Designing a minibinder for a bacterial four-helix bundle protein

The binder covers a mostly helical surface of its target, a bacterial four-helix bundle protein, along with a short adjoining loop. Aromatic and other nonpolar side chains lie there among charged and polar ones.

Target sequence: MAGKVAQLKDLEVYQLSTKLGEDVWNVVIHMDDFARSTLGKQWIRSADSVAANISEGFGRYFYKEHRLFLFYARGSLSETETWLQKSFKRGYISQELFNRLSKDIRNLRIKLNNYIHSIGKQTKIYLKEPDDNQMTTG

The starting binder has 73 residues and three helices: MTPRFLRGATPSQRRFIRLMVAAAREEAREAGRPEPEFSDADLEDYYRSFLRVEAQTPPGEDPVRLFEEFLAE

In silico complex, binder last:
Amino acid sequence: MAGKVAQLKDLEVYQLSTKLGEDVWNVVIHMDDFARSTLGKQWIRSADSVAANISEGFGRYFYKEHRLFLFYARGSLSETETWLQKSFKRGYISQELFNRLSKDIRNLRIKLNNYIHSIGKQTKIYLKEPDDNQMTTG
Amino acid sequence: MTPRFLRGATPSQRRFIRLMVAAAREEAREAGRPEPEFSDADLEDYYRSFLRVEAQTPPGEDPVRLFEEFLAE
């Protein structure tokens, strides 16, 4: 990769997604038991998955594999926004917190989309089965 | 000897592995590089990566479908 970022810790989308995961964690741990075990569990899972998927892609040799995990990270970010909206609608977070996290998510989405674009041009790969002899089915 | 992970793999898990292999081969071909070879360890790495993606995927959603949509565009 020619992006001039040598280490994952220095990658801006990784830094922002890690912060988002910590911010969501710090909100959820103060919810009541019911909310933590239902909505909160899902919100933490999706929020932490953003950074986890960025990390997974960063370690991949092939740029299409890298971009795939960034697409999964983008999906996790959209899910995180959904749980933010539900948490607000269900009365678990203040208007102020909702506004701040919404802004952070919007910013991260923009930067993640830019990063996805920078990894490489979209390559059209038609879905063709690999040779079945390379994969043993049970 | 069939790797243990393949004997227990679901259709989605097997499809993910096949798609990853196909994508890597296409990328190598586009770059003018030799076709990559995949050891059982390489395939197991793809499998374990997908397990992490599955664990992060909401019930009722199929992450392989997102991969297929990505490849189609």
């Amino acid at each position: 990769m020619a992006g001039k970022v040598a280490q994952l810790k220095d990658l801006e989308v990784y830094q922002l997604s890690t912060k988002l995961g910590e911010d969501v964690w710090n909100v959820v741990i103060h919810m009541d038991d019911f909310a933590r075990s239902t909505l909160g569990k899902q919100w933490i899972r999706s929020a932490d998955s953003v950074a986890a998927n960025i990390s997974e892609g960063f370690g991949r040799y092939f740029y299409k594999e890298h971009r795939l995990f960034l697409f999964y990270a983008r999906g996790s970010l959209s899910e995180t926004e959904t749980w933010l909206q539900k948490s607000f609608k269900r009365g678990y977070i203040s208007q102020e917190l909702f506004n701040r996290l919404s802004k952070d998510i919007r910013n991260l989405r923009i930067k993640l989309n830019n990063y996805i674009h920078s990894i490489g041009k979209q390559t059209k790969i038609y879905l063709k089965e690999p040779d079945d002899n390379q994969m043993t089915t049970g | 000897m069939t790797p243990r992970f393949l004997r227990g793999a679901t259709p989605s898990q097997r499809r993910f592995i096949r798609l990853m292999v196909a994508a890597a081969r296409e990328e190598a071909r586009e770059a003018g590089r030799p076709e990559p070879e995949f050891s059982d360890a390489d395939l197991e790495d793809y499998y374990r990566s997908f397990l992490r993606v599955e664990a992060q995927t909401p019930p009722g959603e199929d992450p392989v479908r997102l991969f297929e949509e990505f490849l189609a565009e």

All structures and binding outcomes here are predictions, with no experimental measurements behind them. In each round, a script makes one or more substitutions in the best design so far. Substitutions always refer to the binder.

1. Binder A24, in helix 1, rests against target F62, and L66, in helix 3, against target Y72. Could you check whether A24→L with L66→W gives the target a stronger partner? No, the prediction is a weaker one, and the starting design stays. L24 reaches target F62 and E65, but W66 leaves target Y72 and only grazes F71. The binder shifts, and its P63 also loses its packing against target Y72. Extra bulk at either site may unseat it.

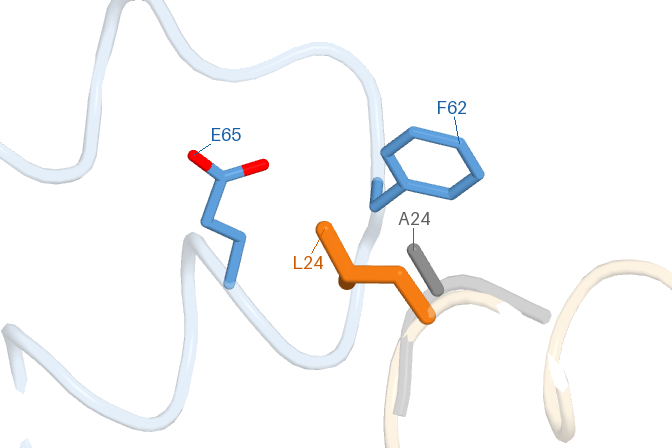
A24→L beside target F62 and E65, with the old side chain gray, the new one orange and target residues blue. In every panel, a dashed line is a polar contact in that particular model; the text goes by what most predictions agree on, which may be fewer bonds.

2. Binder T2, in the opening loop, lies against target T136. In helix 1, R14 brushes the target's tail from M135 to G138, and A23 brushes target K64. What happens to affinity with T2→E, R14→Q and A23→R? Predicted affinity falls sharply, and all three are dropped. The variant cannot be placed reliably on the target, so no contacts reveal which substitution is responsible.

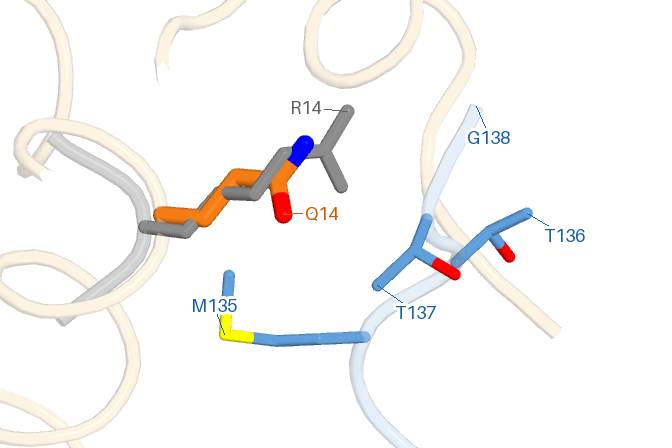
R14→Q, overlaid on the earlier pose, near target M135 to G138.

3. Binder A23 makes only glancing contact with target K64. Will the target be bound less tightly after A23→N? No, it is predicted to be bound more tightly, and N23 is carried forward. The asparagine settles against target K64, while the binder shifts and gives up the salt bridge from its E30 to that lysine and the contact of its F70 with target L68. A somewhat longer, neutral polar side chain probably suits the lysine better than a methyl group does.

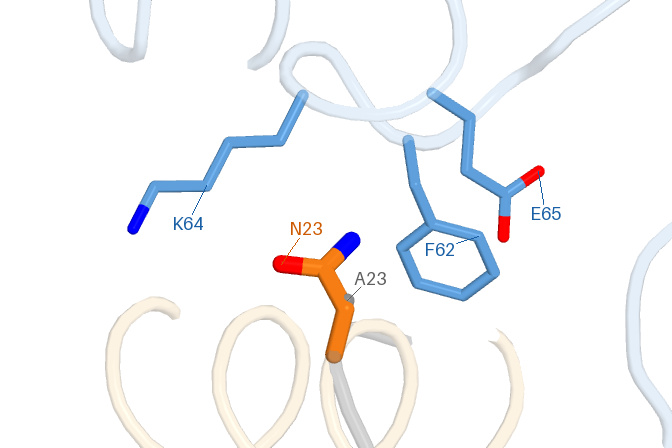
A23→N near target F62, K64 and E65, with the old binder overlaid on the new pose.

4. Binder E27, in helix 1, lies against target F62, Y63 and K64 and hydrogen-bonds to the backbone of the last two, while its own backbone bonds to target K124. Binder R33, in a loop, hydrogen-bonds to target Y61. Where does E27→Y with R33→M belong: stronger binder, weaker binder or no change? It is a much weaker binder in the prediction, and is discarded. No dependable bound arrangement emerges. A carboxylate is a good acceptor for backbone NH groups, so losing it is a plausible cause, though the arginine may matter too.

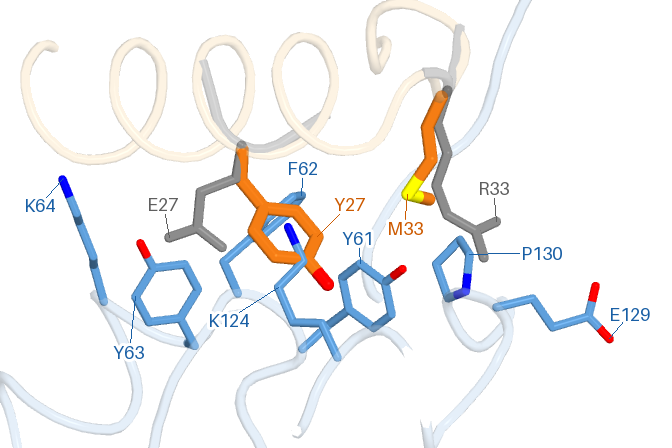
E27→Y and R33→M, overlaid on the earlier pose, near target Y61 to K64 and K124.

5. Binder D42, in helix 2, skims target Q134. In helix 3, P63 rests on target Y72 and bonds to it through the binder backbone, and F70 meets target K64, R67 and F71. Is it true that D42→E, P63→Q and F70→Y would impair recognition? Not true; modelled recognition improves, and all three are kept. Y70 hydrogen-bonds to the backbone of target K64 and contacts K64, L68 and F71. Q63 keeps the proline's contacts, E42 has no lasting partner, and binder L66 leaves target Y72. The new hydroxyl is a likely contributor, but this round cannot isolate it.

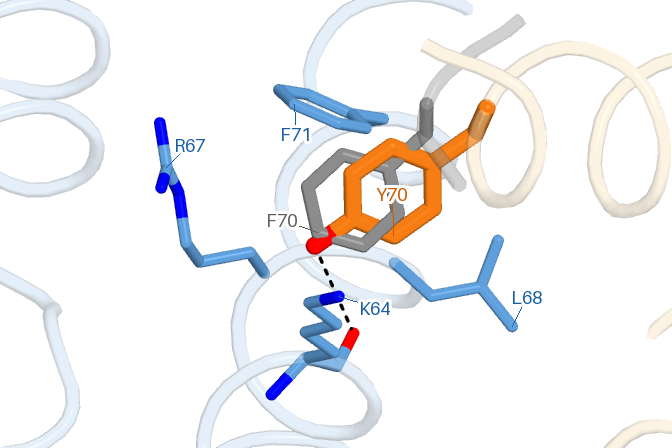
F70→Y among target K64, R67, L68 and F71.

6. Binder E27 still bonds to the backbone of target Y63 and K64. In the following loop, E37 lightly touches target N133 and M135, and F38 grazes target M135. Do E27→W, E37→L and F38→W give the target a stronger partner? No, a far weaker one is predicted, and the set is rejected. The binder has no trustworthy placement. An aromatic at position 27 again accompanies a large loss, which suggests that the glutamate matters, although it never changes alone.

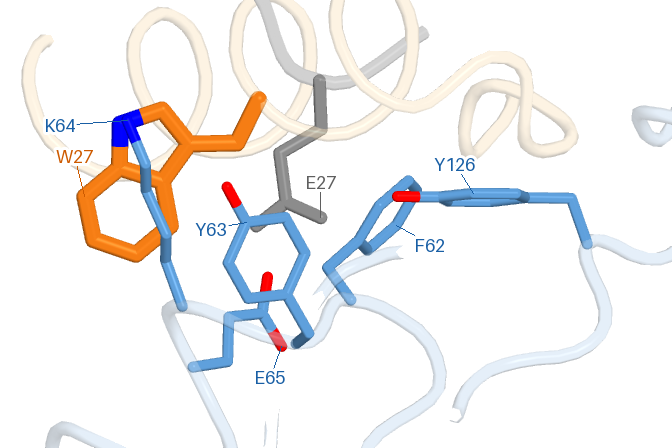
E27→W, overlaid on the earlier pose, near target F62 to E65 and Y126.

7. Binder E42 has no consistent contact with the target. What happens to affinity when E42→D restores the aspartate? Computed affinity holds about steady, so E42 stays. D42 lies against target M135, and binder Y46 loses a contact with target R60. Either acid seems to serve, making this position an unlikely source of the gain in round 5.

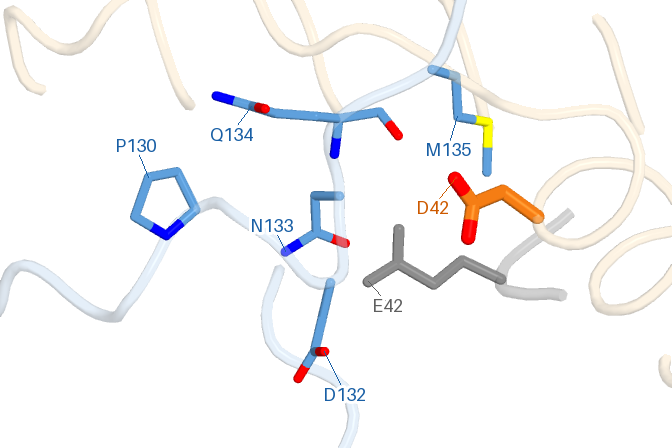
E42→D near target P130 and D132 to M135.

8. Binder Y70 bonds to the backbone of target K64 and sits against K64, L68 and F71. Will the target be bound less tightly after Y70→F? Yes, far less tightly by prediction, and Y70 is retained. Without the hydroxyl, no reliable binding position is found. This single change points to Y70 as the useful part of round 5, perhaps because its hydrogen bond steadies helix 3 in this design.

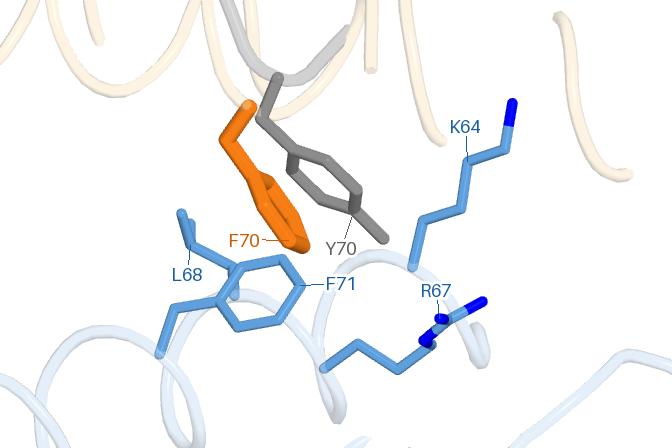
Y70→F, overlaid on the earlier pose, among target K64, R67, L68 and F71.

9. Binder P58, in a loop, just reaches target E79, and Q63 has packing and a backbone hydrogen bond with target Y72. Which bin fits P58→A with Q63→P: stronger, weaker or unchanged? The predicted bin is weaker, and neither is kept. A58 grazes target R45 and E79, and P63 preserves the contacts with target Y72. Binder L66 gains target F71 and Y72, but Y46 loses target R60 and Y70 loses its hydrogen bond. Removing the loop's proline may loosen it, though either substitution could be responsible so far.

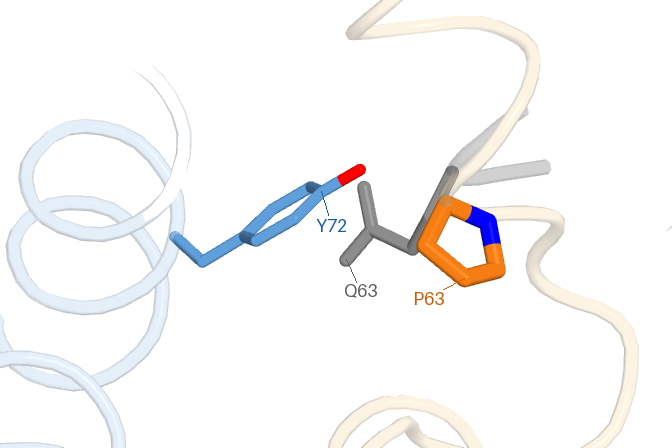
Q63→P beside target Y72.

10. Binder Q63 still leans on target Y72 and bonds to it through the main chain. Q63→P alone would impair recognition: true? Not true; predicted recognition stays about level, and Q63 remains. P63 makes the same contacts and binder L66 regains target Y72, while Y46 and Y70 lose the same interactions as in round 9. Those losses appear tolerable, so P58→A is the likely cause of that earlier decline.

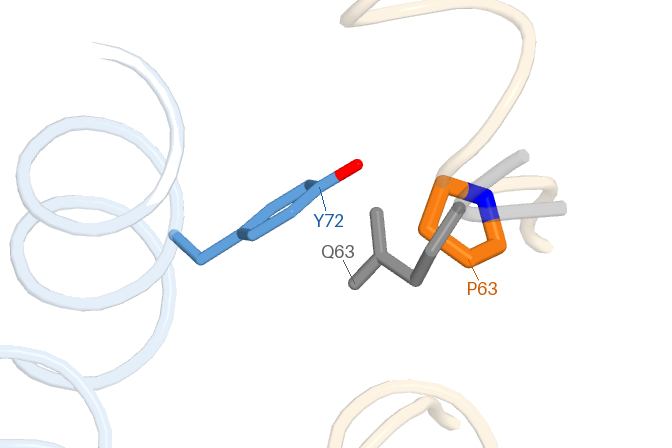
Q63→P and the neighbouring target Y72.

11. Binder Q63 contacts target Y72, and F67, one helical turn along, contacts target L68. Could you check whether Q63→P with F67→A makes a stronger partner? Yes, a stronger one is predicted, and both are carried forward. P63 keeps its hold on target Y72, and A67 still reaches target L68. Binder L66 gains target F71 and Y72, and binder S49 gains target F69, although Y46 again loses target R60 and Y70 its hydrogen bond. Since Q63→P alone is neutral, F67→A appears to make the difference, perhaps by letting the helix seat more closely.

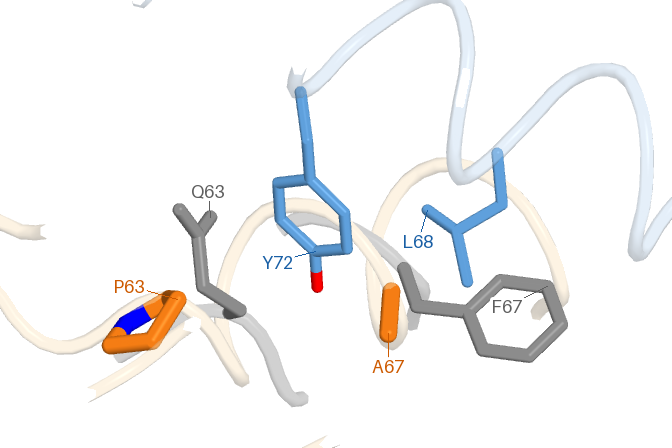
Q63→P and F67→A beside target L68 and Y72.

12. Binder Y70 now nestles among target K64, R67, L68 and F71 without a hydrogen bond. What does Y70→F do to affinity here? Predicted affinity is essentially unchanged, and Y70 stays. F70 touches the same residues. Unlike in round 8, there is no bond to lose and the ring seems sufficient, so the effect of a substitution can depend on its neighbours.

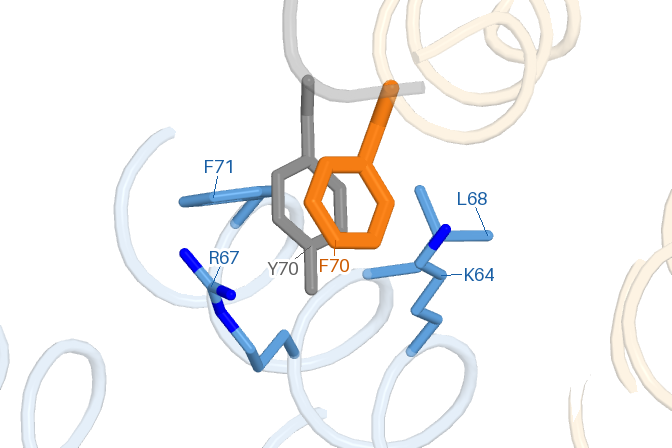
Y70→F among target K64, R67, L68 and F71.

13. Binder A55, in helix 2, brushes target R45, and Y70 occupies the site formed by target K64, R67, L68 and F71. Will binding be less tight after A55→T and Y70→R? Yes, it is expected to be much less tight, and both are dropped. T55 finds no stable partner. R70 keeps target L68 and F71 but comes close to target R74, where the like charges may repel. The binder moves, its F16 leaving target L68 and its Q56 leaving target R45 and S49.

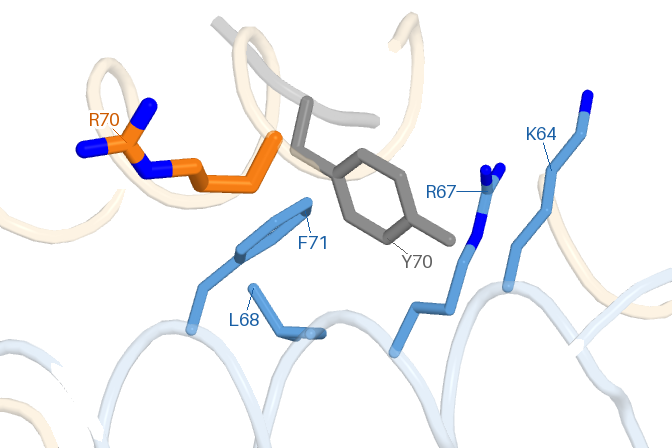
Y70→R among target K64, R67, L68 and F71.

14. Binder N23 rests against target K64, R33 bonds to target Y61, and Y70 meets target K64, R67, L68 and F71. How would you sort N23→R, R33→L and Y70→L: stronger, weaker or unchanged? The computed result is far weaker, and none is kept. R23 has no persistent contact, L33 trades target Y61 for L127, and L70 touches target L68, F71 and Y72. The binder shifts, losing the salt bridge from its D45 to target R60. As in round 2, an arginine at 23 may sit poorly beside target K64, but neither round isolates it.

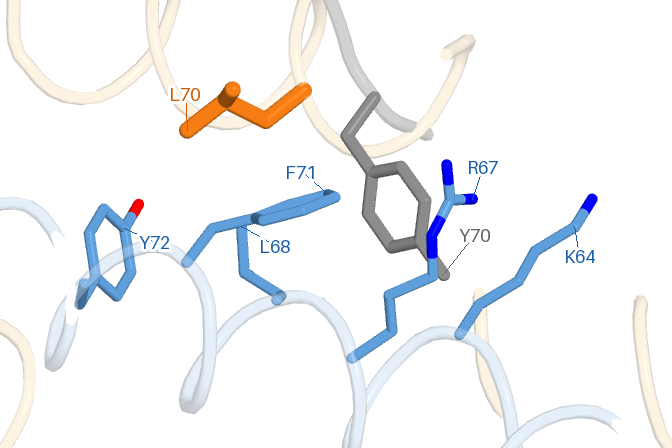
Y70→L among target K64, R67, L68, F71 and Y72.

15. Binder E27 bonds to the backbone of target Y63 and K64, D45 in helix 2 pairs with target R60, and Y70 lies among target K64, R67, L68 and F71. Is it true that E27→Q, D45→K and Y70→E would impair recognition? True; predicted recognition suffers greatly, and the set is rejected. Q27 still touches target F62 and K64 but loses the backbone bonds, and K45 only skims target R60. E70 retains target L68 and F71 and forms a salt bridge with target R67, which apparently cannot make up for what is removed.

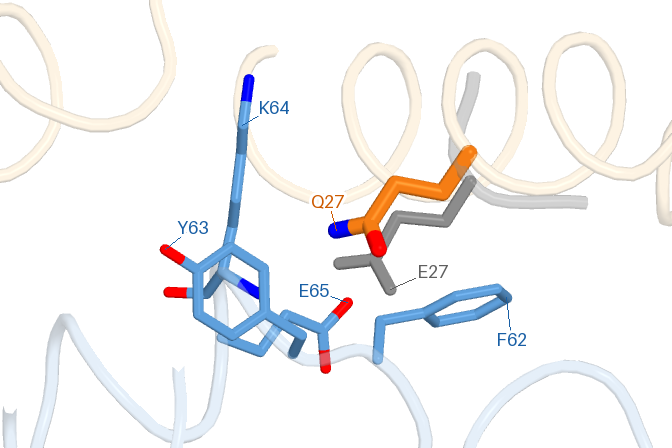
E27→Q beside target F62 to E65.

16. Binder R33 bonds to target Y61, R52 in helix 2 forms a salt bridge with target E56, and P63 holds target Y72. Do R33→Y, R52→V and P63→L give the target a stronger partner? No, a much weaker one is predicted, and the best design so far stands. Y33 merely grazes target L127, V52 touches target E56 without pairing with its charge, and binder Q56 loses its hydrogen bond to target N53. L63 keeps the proline's contacts, so the lost arginines are the likelier cause.

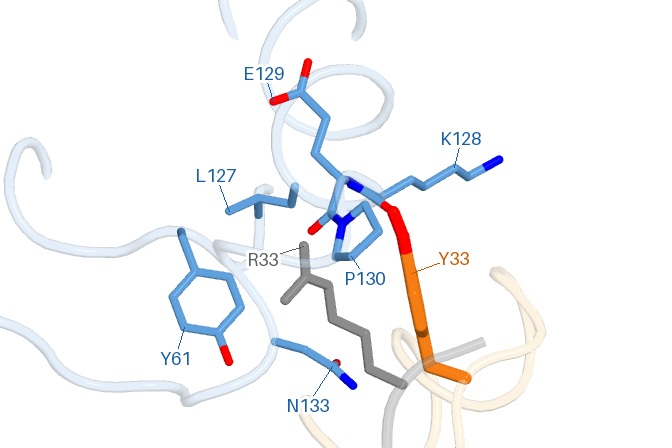
R33→Y near target Y61, L127 to P130 and N133.

17. In helix 2, binder S49 hydrogen-bonds to target E56 and R60 and touches F69. Binder Q56 bonds to target N53, rests on target S49 and uses its backbone to bond to target R45. What happens to affinity with S49→D and Q56→N? Modelled affinity falls, and neither is kept. D49 pairs with target R60 but lies near the like charge of target E56, while binder D45 loses its own bridge to R60. In the shifted complex, N56 keeps target N53 and exchanges target R45 and S49 for S76 and Y72. A neutral hydroxyl probably fits between opposite charges better than an acid, though the shorter amide may also contribute.

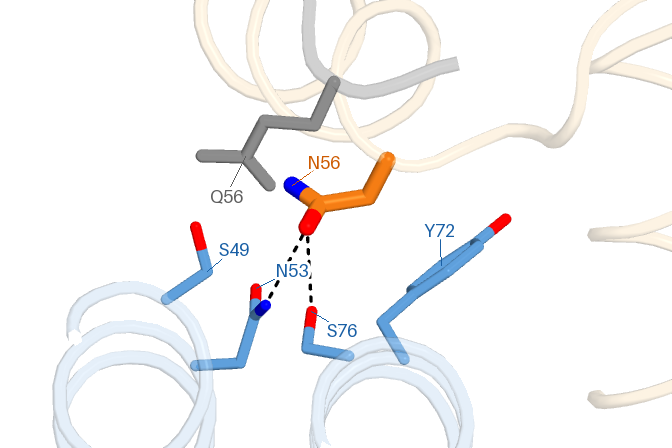
Q56→N near target S49, N53, Y72 and S76, with the old binder overlaid on the new pose.

The best design overall comes from round 11 and is predicted to bind far better than the start. It carries A23→N, D42→E, F67→A and F70→Y, with position 63 back to proline.

Final sequence: MTPRFLRGATPSQRRFIRLMVANAREEAREAGRPEPEFSDAELEDYYRSFLRVEAQTPPGEDPVRLAEEYLAE

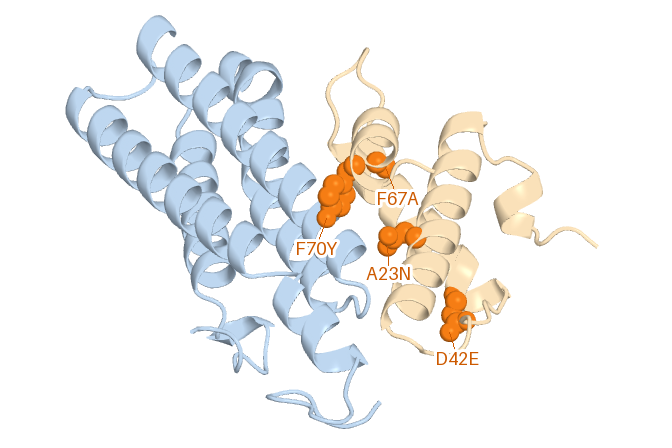
The final complex, with the target pale blue, the binder pale orange and side chains that differ from the start as orange spheres.

Around target Y61 to K64, the predictions favor binder E27 for bonding to the backbone, R33 for bonding to Y61, and a neutral asparagine at 23. Along binder helix 2, they favor an acid at 45 facing target R60, an arginine at 52 facing target E56, a serine at 49 between those charges, and a glutamine at 56. Of these positions, only 23 is tested alone, so the other preferences are inferred from combined substitutions.

Over target L68, F71 and Y72, the predictions favor a close fit, with binder leucine at 66, a small alanine at 67 and an aromatic ring at 70. Tyrosine is the safer ring because it serves in both settings where phenylalanine replaces it. Proline at 58 appears worth keeping, whereas 42 accepts either acid and 63 accepts proline or glutamine. The predictions argue against replacing E27, adding bulk at 24 and 66 together, giving up helix 2's salt bridges, and placing like charges near target E56, R60, K64 or R74.